Biochemist: What surface does this antibody Fv cover on the Streptomyces DUF6881 domain-containing protein?

The target sequence: MRYWKVRWHHEFAEEPIAIYSEIGPDDYETRRVEEFGDGRLGWADQDREHGGTSLAYTEFGDIEEVREQPEFSALVITEREFDAVWRRAVESS

The starting Fv: VH: QVQLVQSGAEVKKPGASVKVSCKAFGYTSTLYLSHWVRQAPGQGLEWVGWIDITRGKTNYAQKFQGRVTMTRDTSISTAYMELSRLRSDDTAVYYCARTFWTSNRFQIWGQGTMVTVSS VL: DIQMTQSPSSVSASVGDRVTIACRASESIRLSLNWYQQRPGKAPQLLIYAASYLYSGVPSRFSGSGSGTDFTLTINSLQPEDFATYYCQQSYRLPFTFGGGTKLEIK

A model of the two together, with the target as the first chain:
């Protein structure tokens, strides 16, 4: 399992400003939390969706591909860091 | 302001091929999926497939497998859809639409390209 | 493939009316349902995503509801600019599929 936090710098009110992803061994996302500019959290797993959030349909690939794009800033995070935001998202819904 | 601008209308004979272009303005990122959706006259919307702009990976609806090829040229922010062995029932408006890499909804659509296949 | 069925195929209504459009999926798509408006001669435009979330700039008279297999789009207090065809689309599994559309005529 790999865990990413991607900050997205944009002006779209309905798009997240941060995306937290749990990425499986097959390079597909298995859980996601999206943070919006107003502090709202959306979340999804393989069975459930909440807050307008859904899982990606494509492989995540190399984090450096994301870092190359000027509107994104990407970090590798720990499972504990991901689980903290996941619990917060699920509890606030 | 993000725009998708498509190539102009095409008139083709059965058996020919058509290649429609879709140029993006207002984004420099390649982290998106370029989708193609068609609409026959007086009919509904039909998903043709998508291309991952960064990786060149494609996914086509089974109906079009073997006849459609999607490509891109990231240096000019342009996606392409080529449909071969055209039939009269391929007559439609062909739209490009984009999803952000992290999104499953079509926020941004091109203006459409009318492809007419006349017998 | 997941089949999407819309009803009615057309509706005629007056300005100020409330209109409800139904969309049914052939299997559960959870909340992965989008609604689009298409005006004549124009590309579709996103109205609602994830069953109930209004896209930016969409008037609050539009609302969506439902989950699993049964979804509705509601237009409260119909306006002349709402004359269009409306499509639902599932985003749960590839290939993405659309409902057959509902043509709304304003009278």
């Amino acid at each position: 399992m790999r865990y990413w936090k991607v900050r997205w710098h944009h002006e779209f009110a309905e798009e997240p400003i941060a995306i937290y992803s749990e990425i499986g061994p097959d390079d597909y996302e298995t859980r996601r939390v999206e943070e919006f500019g107003d502090g709202r959290l959306g979340w999804a797993d393989q069975d459930r969706e909440h807050g307008g959030t859904s899982l990606a349909y494509t492989e995540f690939g190399d984090i450096e591909e994301v870092r190359e794009q000027p509107e994104f800033s990407a970090l590798v995070i720990t499972e504990r860091e991901f689980d903290a935001v996941w619990r917060r998202a699920v509890e606030s819904s | 302001q993000v725009q998708l601008v498509q190539s102009g209308a095409e008139v083709k004979k059965p058996g020919a091929s058509v290649k429609v272009s879709c140029k993006a303005f207002g984004y420099t990122s390649t982290l998106y999926l370029s989708h193609w959706v068609r609409q026959a006259p007086g009919q509904g919307l039909e998903w043709v497939g998508w291309i991952d702009i960064t990786r060149g990976k494609t996914n086509y609806a089974q109906k079009f497998q073997g006849r459609v090829t999607m490509t891109r040229d990231t240096s000019i922010s342009t996606a392409y859809m080529e449909l071969s062995r055209l039939r009269s029932d391929d007559t439609a408006v062909y739209y490009c639409a984009r999803t952000f890499w992290t999104s499953n909804r079509f926020q941004i659509w091109g203006q459409g390209t009318m492809v007419t296949v006349s017998s | 493939d997941i089949q999407m069925t819309q009803s009615p195929s057309s509706v005629s209504a007056s300005v100020g009316d409330r209109v409800t459009i139904a969309c049914r999926a052939s299997e559960s798509i959870r909340l992965s349902l989008n609604w689009y408006q298409q005006r004549p001669g124009k590309a579709p435009q996103l109205l609602i995503y994830a069953a109930s979330y209004l896209y930016s700039g969409v008037p609050s008279r539009f609302s969506g509801s439902g989950s699993g297999t049964d979804f509705t789009l509601t237009i409260n207090s119909l306006q002349p600019e709402d004359f269009a065809t409306y499509y639902c689309q599932q985003s749960y599994r590839l290939p993405f599929t659309f409902g057959g559309g509902t043509k709304l005529e304003i009278k």

Structural biologist: It covers aromatic and aliphatic side chains from strands, loops and a helix, along with many acidic residues. All structures and binding outcomes here are computed, and none comes from an assay. H: and L: mark the binder's heavy and light chains, target residues have no prefix, and numbering is sequential along each chain. We compare each mutant with the reference, the best design so far.

Biochemist: What does H:Trp101Lys do?

Structural biologist: Predicted affinity falls sharply. This CDR-H3 tryptophan rests against Trp4, Val6, Phe60 and Val66, whereas lysine only grazes Arg32 and Ala56. A flexible, charged side chain is probably a poor substitute for a broad ring on that hydrophobic patch.

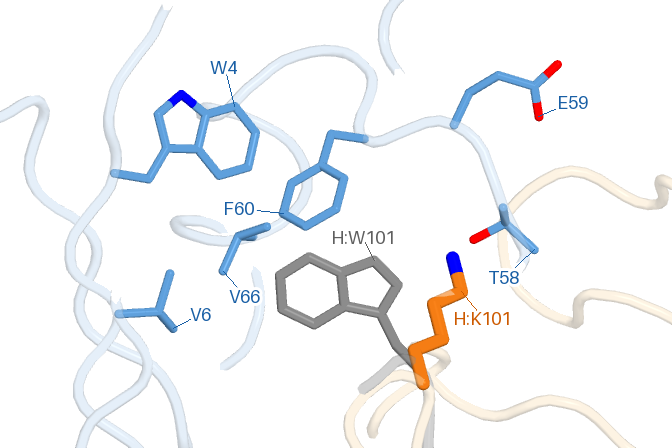
H:Trp101Lys near Trp4, Val6, Phe60 and Val66, with the old side chain gray, the new one orange and target residues blue. Throughout, dashed lines are the polar contacts of just the one model drawn; only those that persist from model to model count as bonds in the text.

Biochemist: And H:Arg55Tyr, in CDR-H2?

Structural biologist: Predicted binding is unchanged. Arginine forms a salt bridge with Glu65 and hydrogen bonds to the Glu59 and Phe60 backbone. Tyrosine instead lies against Gly61 and Glu65 and bonds to the Asp62 backbone, apparently an even trade.

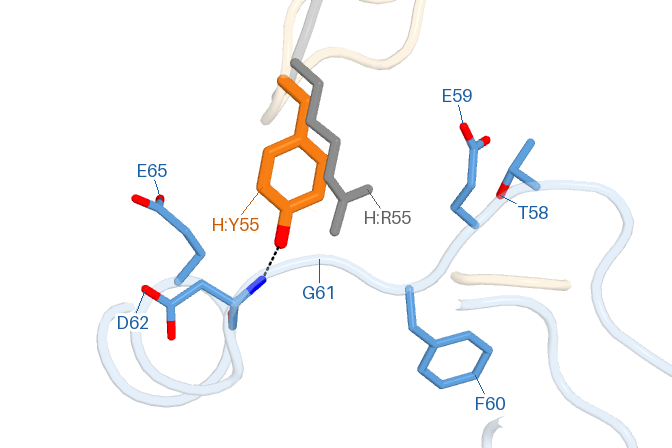
H:Arg55Tyr beside Glu59, Phe60, Gly61, Asp62 and Glu65.

Biochemist: What about L:Ser32Arg, in CDR-L1?

Structural biologist: Predicted affinity holds steady. A hydrogen bond to Glu49 becomes a salt bridge with added packing. The cost of desolvating and ordering arginine may cancel that gain.

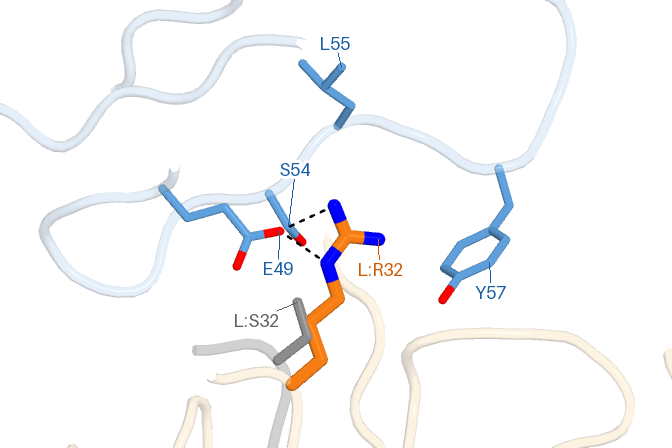
L:Ser32Arg with Glu49 and Ser54.

Biochemist: How does H:Thr102Gly + H:Gln107Asp fare?

Structural biologist: Predicted binding is greatly reduced. Within CDR-H3, glycine keeps the backbone hydrogen bond to Arg32 but loses threonine's contact with Ile19. Aspartate replaces a hydrogen bond to Glu15 with a negative charge beside that carboxylate. Lost packing and repulsion could both contribute.

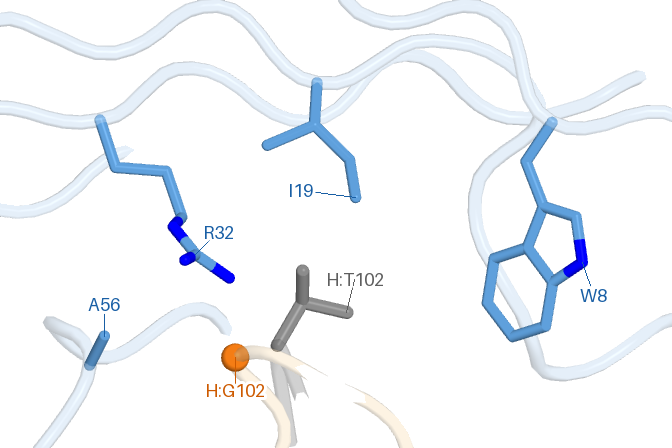
H:Thr102Gly with Trp8, Ile19, Arg32 and Ala56.

Biochemist: What happens with H:Trp101Val?

Structural biologist: Predicted affinity falls. Like lysine, valine gives up the hydrophobic patch and only brushes Arg32 and Ala56. Being nonpolar seems insufficient without tryptophan's reach.

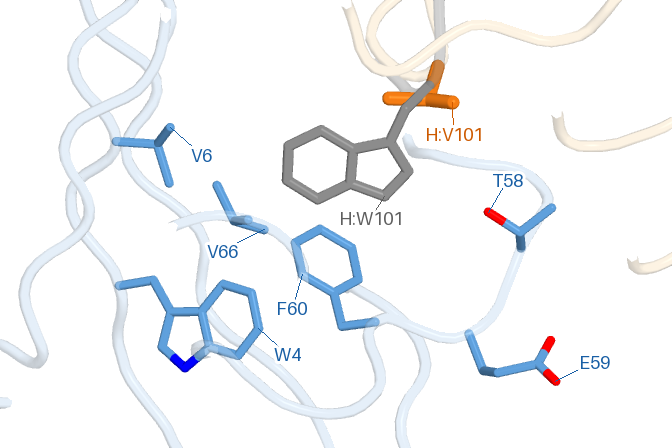
H:Trp101Val near Trp4, Val6, Phe60 and Val66.

Biochemist: And L:Ser91Glu, in CDR-L3?

Structural biologist: Predicted binding stays about the same. Both residues hydrogen-bond to Tyr57 through their backbone, which probably explains why the side chain can vary.

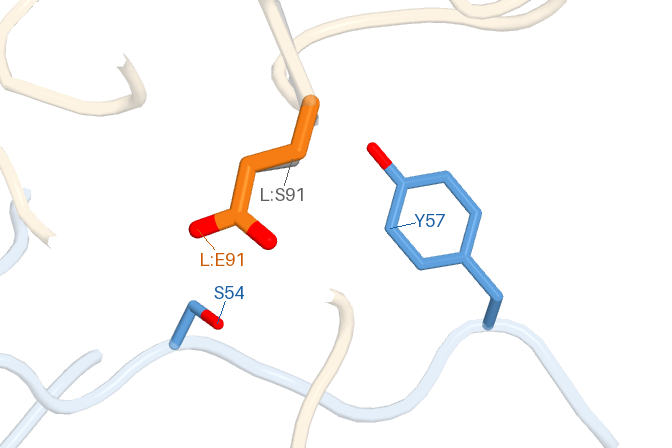
L:Ser91Glu beside Ser54 and Tyr57.

Biochemist: What comes of H:Ser29His + L:Arg30Gln?

Structural biologist: Predicted binding is reduced. In CDR-H1, histidine leans on Glu71 but loses serine's hydrogen bonds to Gln69 and Glu71. In CDR-L1, glutamine bonds to the backbone of Asp47 and Glu49 but cannot keep arginine's salt bridge to Asp47. L:Tyr53 also loses contact with Gly52. Either mutation could be responsible.

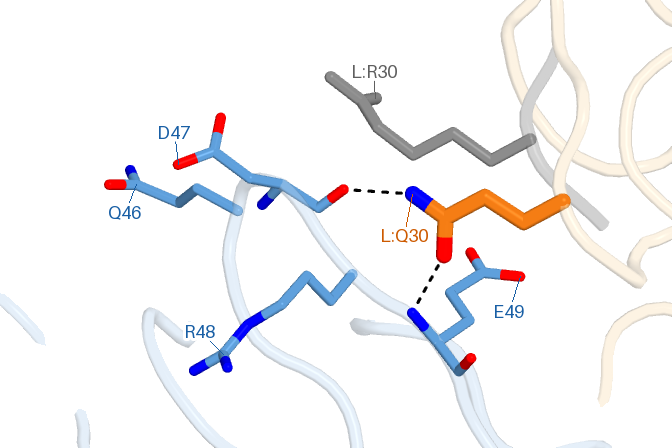
L:Arg30Gln with Gln46, Asp47, Arg48 and Glu49.

Biochemist: And H:Arg55Lys + L:Ser32Asn?

Structural biologist: Predicted affinity rises, and this mutant becomes the reference. Lysine keeps the Glu65 salt bridge while dropping arginine's bonds to the target backbone. Asparagine keeps the Glu49 hydrogen bond and adds packing there. Elsewhere, H:Trp101 reaches Phe72 and L:Arg30 gains a salt bridge with Glu49. The benefit may lie in this wider settling, and neither mutation can take the credit alone.

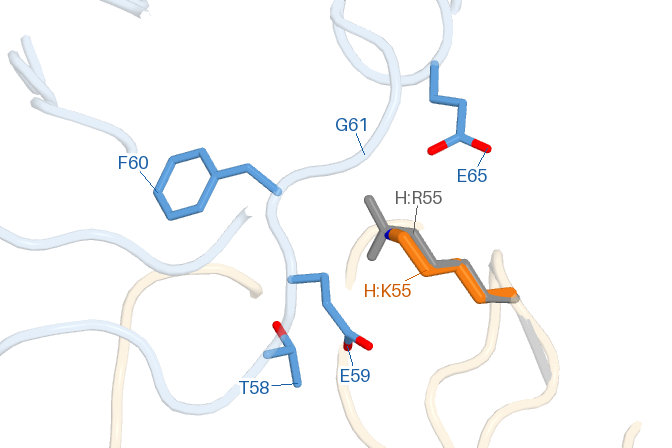
H:Arg55Lys beside Glu59, Phe60 and Glu65.

Biochemist: What does L:Tyr92Leu do?

Structural biologist: Predicted binding is improved, so the leucine is carried forward. The CDR-L3 tyrosine bonds to Tyr57 through its backbone, while leucine has no lasting target contact. H:Thr99 gains a hydrogen bond to Tyr57 and L:Leu31 meets Glu49, though H:Leu33 leaves Thr58. The local contacts don't explain the improvement, which may be indirect.

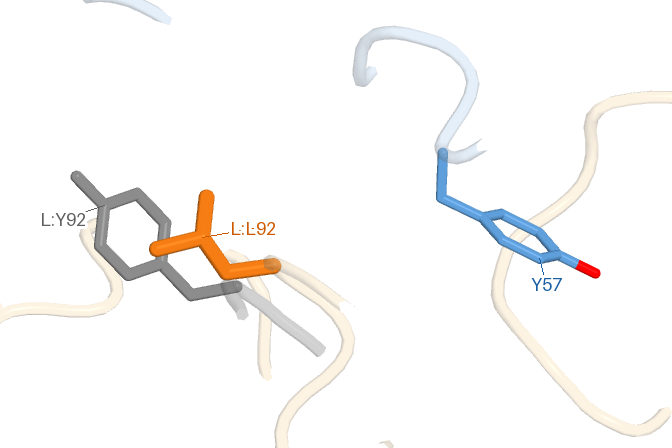
L:Tyr92Leu near Tyr57.

Biochemist: How about H:Leu33Gly, in CDR-H1?

Structural biologist: Predicted affinity rises, and the glycine joins the reference. Leucine presses on Tyr57, which glycine hardly reaches. H:Thr99 now packs against Tyr57, H:Thr102 meets Phe60 and L:Asn32 bonds to Ser54, while H:Asn104 loses its hold on Ser54 and Tyr57. Removing bulk may let the surrounding loops seat better.

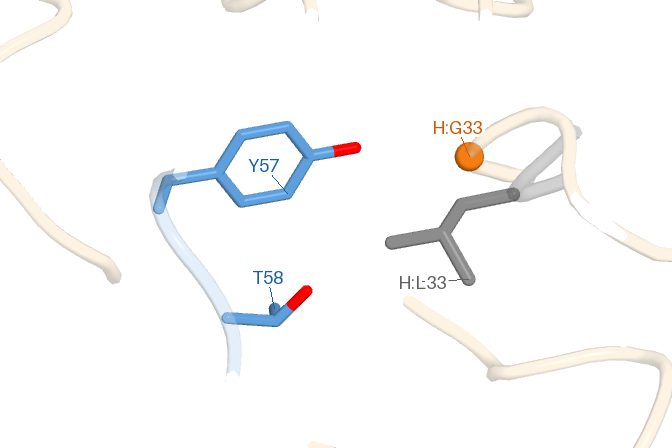
H:Leu33Gly beside Tyr57 and Thr58.

Biochemist: And H:Ser29Gly + L:Ser56Tyr?

Structural biologist: Predicted binding is unchanged. In this reference H:Ser29 only skims Gln69, Glu71 and Phe72, so glycine probably has little to lose. The CDR-L2 tyrosine keeps serine's contact with Glu14 and adds Ala13, without evident benefit.

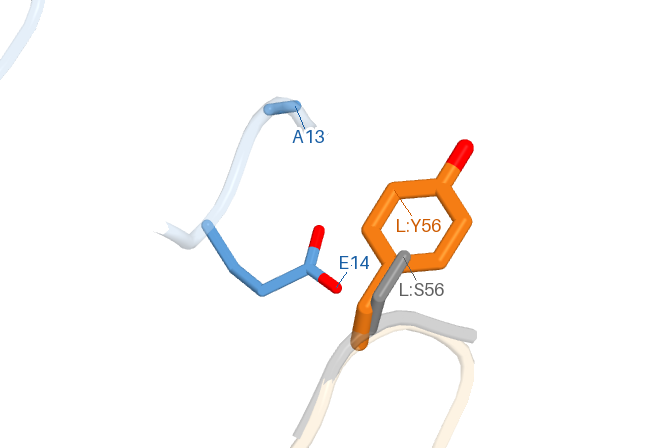
L:Ser56Tyr with Ala13 and Glu14.

Biochemist: What about H:Trp101Leu + L:Tyr53Gln?

Structural biologist: Predicted affinity falls steeply. Tryptophan here spans Val6, Ile19, Phe60, Val66 and Phe72, and leucine retains only Phe72. In CDR-L2, glutamine loses the tyrosine's packing over Gly51 and Gly52. CDR-H1 contacts with Gln69 and Glu71 also go. The other H:Trp101 mutants suggest that losing tryptophan matters, but the glutamine's share is unknown.

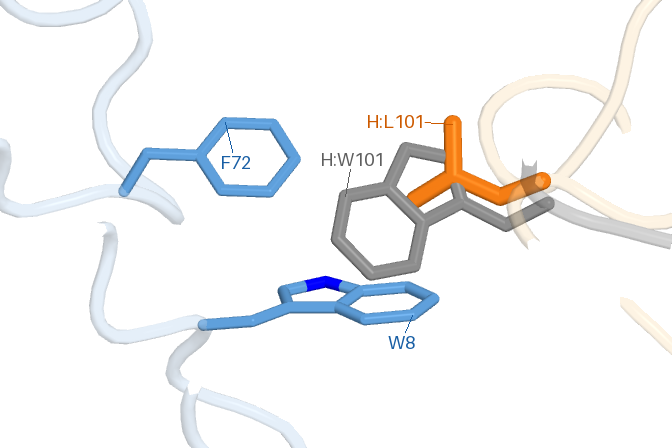
H:Trp101Leu near Trp8 and Phe72, with the old binder laid onto the new pose.

Biochemist: How does L:Asn32Thr compare?

Structural biologist: Predicted affinity stays level. Threonine still touches Glu49 but lacks asparagine's hydrogen bonds to Glu49 and Ser54. H:Asn104 regains its bond to Ser54, which may compensate.

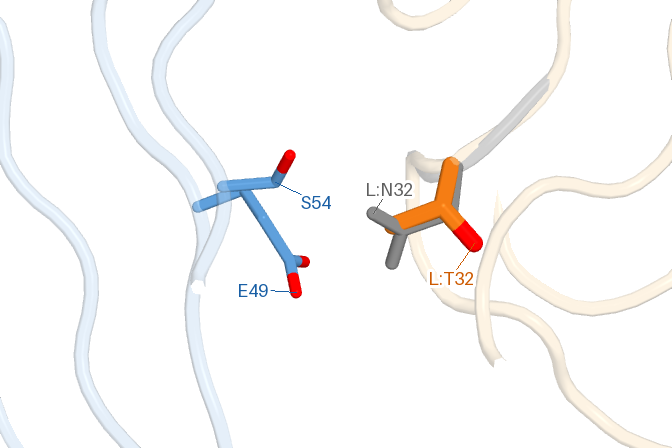
L:Asn32Thr beside Glu49 and Ser54.

Biochemist: And H:Phe100Tyr + L:Tyr53Phe?

Structural biologist: Predicted binding is essentially unchanged. The CDR-H3 ring still sits against Trp8, Phe12 and Glu15, and the CDR-L2 ring still covers Gly51 and Gly52. H:Thr102 loses Ala56 and L:Tyr49 loses Gly52, with no clear cost. The rings seem to matter more than their hydroxyls.

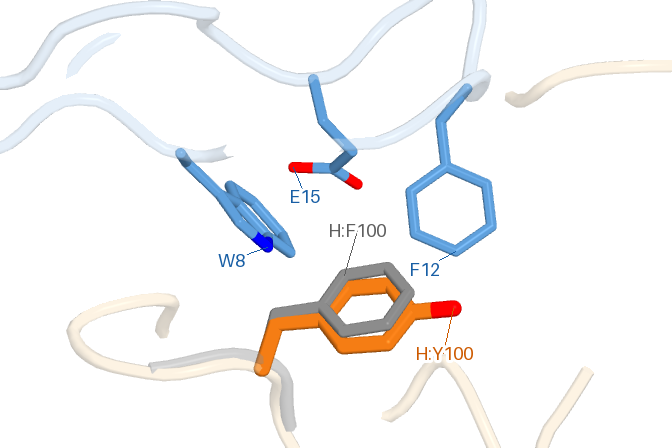
H:Phe100Tyr with Trp8, Phe12 and Glu15.

Biochemist: What does H:Asn104Tyr do in CDR-H3?

Structural biologist: It reduces predicted binding. Asparagine only grazes Ser54 and Tyr57, whereas tyrosine lies along Ser54 through Tyr57 and bonds to Arg32 and the Ala56 backbone. However, H:Tyr32 loses its bond to Glu71, H:Thr99 its packing on Tyr57, and L:Tyr49 its contact with Gly52. The larger ring may gain its contacts by shifting the rest of the interface.

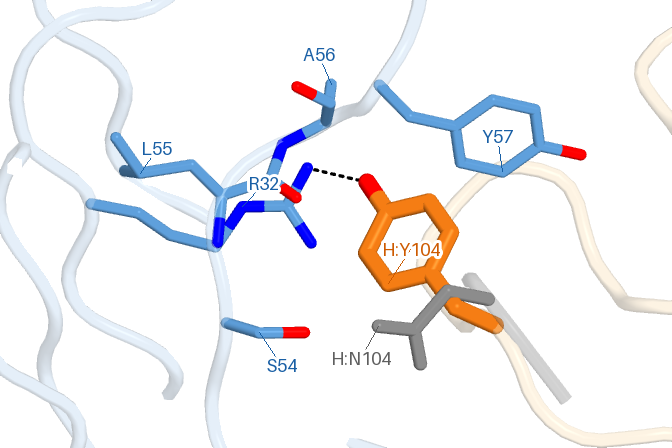
H:Asn104Tyr with Arg32, Ser54, Leu55, Ala56 and Tyr57.

Biochemist: And H:Ser34Val?

Structural biologist: There is no real change in predicted affinity. Neither residue makes a persistent target contact from this CDR-H1 position. H:Lys55 gains a bond to the Phe60 backbone and H:Asn104 settles against Tyr57, perhaps offsetting the lost bond between H:Tyr32 and Glu71.

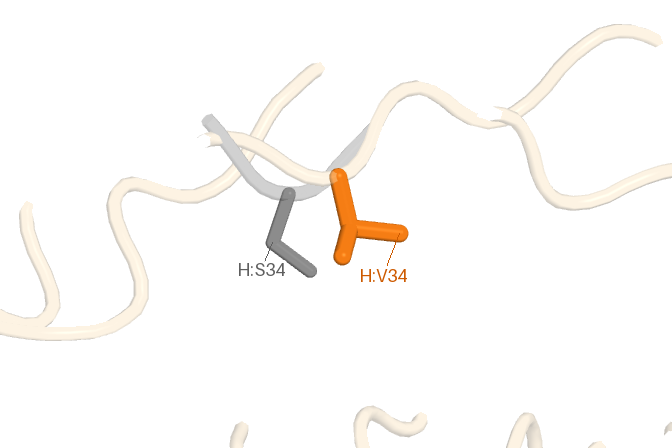
H:Ser34Val, with no target residue close enough to be drawn.

Biochemist: What about L:Ser56Asn?

Structural biologist: Predicted binding is unchanged. Asparagine rests on Glu14 as serine and tyrosine do, so this position appears tolerant.

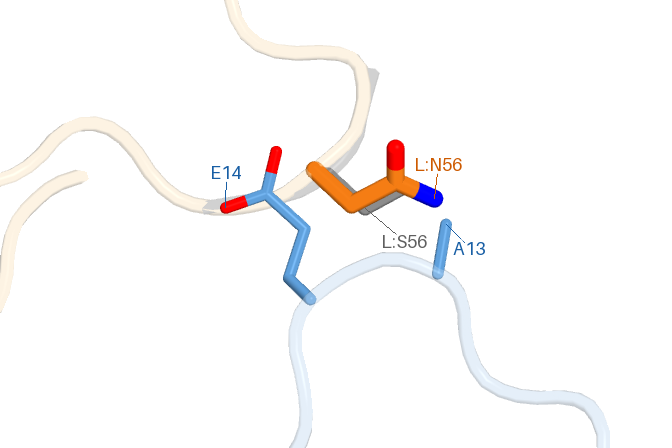
L:Ser56Asn beside Ala13 and Glu14.

Biochemist: How does H:Asn104Arg + L:Leu31Trp fare?

Structural biologist: Predicted affinity falls. Arginine lies against Ser54 and Tyr57 and bonds to the Leu55 and Ala56 backbone, while the CDR-L1 tryptophan loses most of leucine's contact with Glu49. H:Ser29 and H:Trp50 gain hydrogen bonds, but H:Tyr32 loses Glu71, H:Thr102 loses Phe60 and L:Arg30 loses the Gln46 backbone. Crowding would fit, as with H:Asn104Tyr, though the tryptophan may contribute too.

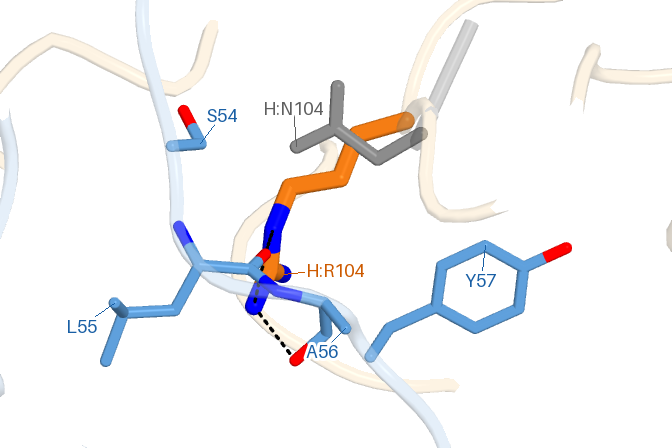
H:Asn104Arg with Ser54, Leu55, Ala56 and Tyr57.

Biochemist: Which design ranks highest overall?

Structural biologist: The one carrying H:Leu33Gly + H:Arg55Lys + L:Ser32Asn + L:Tyr92Leu. Its predicted binding is greatly improved over the start, and its interface is modelled with confidence.

Its sequence: VH: QVQLVQSGAEVKKPGASVKVSCKAFGYTSTLYGSHWVRQAPGQGLEWVGWIDITKGKTNYAQKFQGRVTMTRDTSISTAYMELSRLRSDDTAVYYCARTFWTSNRFQIWGQGTMVTVSS VL: DIQMTQSPSSVSASVGDRVTIACRASESIRLNLNWYQQRPGKAPQLLIYAASYLYSGVPSRFSGSGSGTDFTLTINSLQPEDFATYYCQQSLRLPFTFGGGTKLEIK

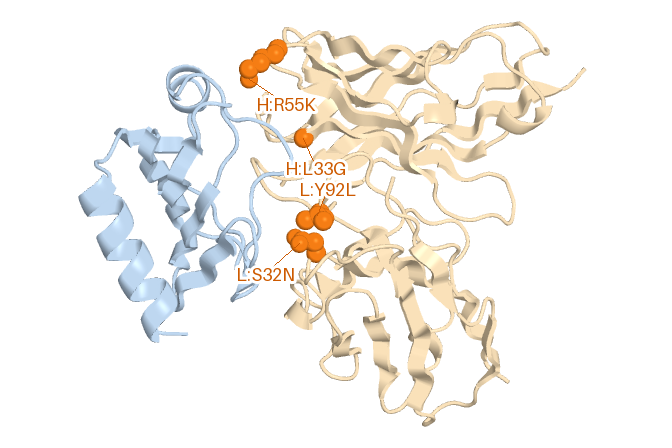
The whole final complex, with the target pale blue, the binder pale orange and side chains that differ from the start as orange spheres.

Biochemist: So what does this target want from a binder?

Structural biologist: The predictions favor an aromatic center in CDR-H3. H:Trp101 spans the hydrophobic patch around Val6, Phe60 and Val66, and every mutant that replaces it ranks lower. Phenylalanine or tyrosine serves at H:100, against Trp8 and Phe12, and at L:53, over Gly51 and Gly52.

Around that center, they favor positive or hydrogen-bonding partners for the acidic residues: H:Lys55 at Glu65, H:Lys57 at Glu59, H:Arg105 and H:Gln107 at Glu15, and L:Arg30 and L:Asn32 at Glu49. Near Tyr57 they favor less bulk, with glycine at H:33, leucine at L:92 and asparagine kept at H:104.

They disfavor stripping the H:Thr102 side chain while placing an acid beside Glu15, and giving up the polar contacts of H:Ser29 and the charge of L:Arg30 together. They also disfavor large side chains at H:104, where extra local contacts come with losses elsewhere in the interface.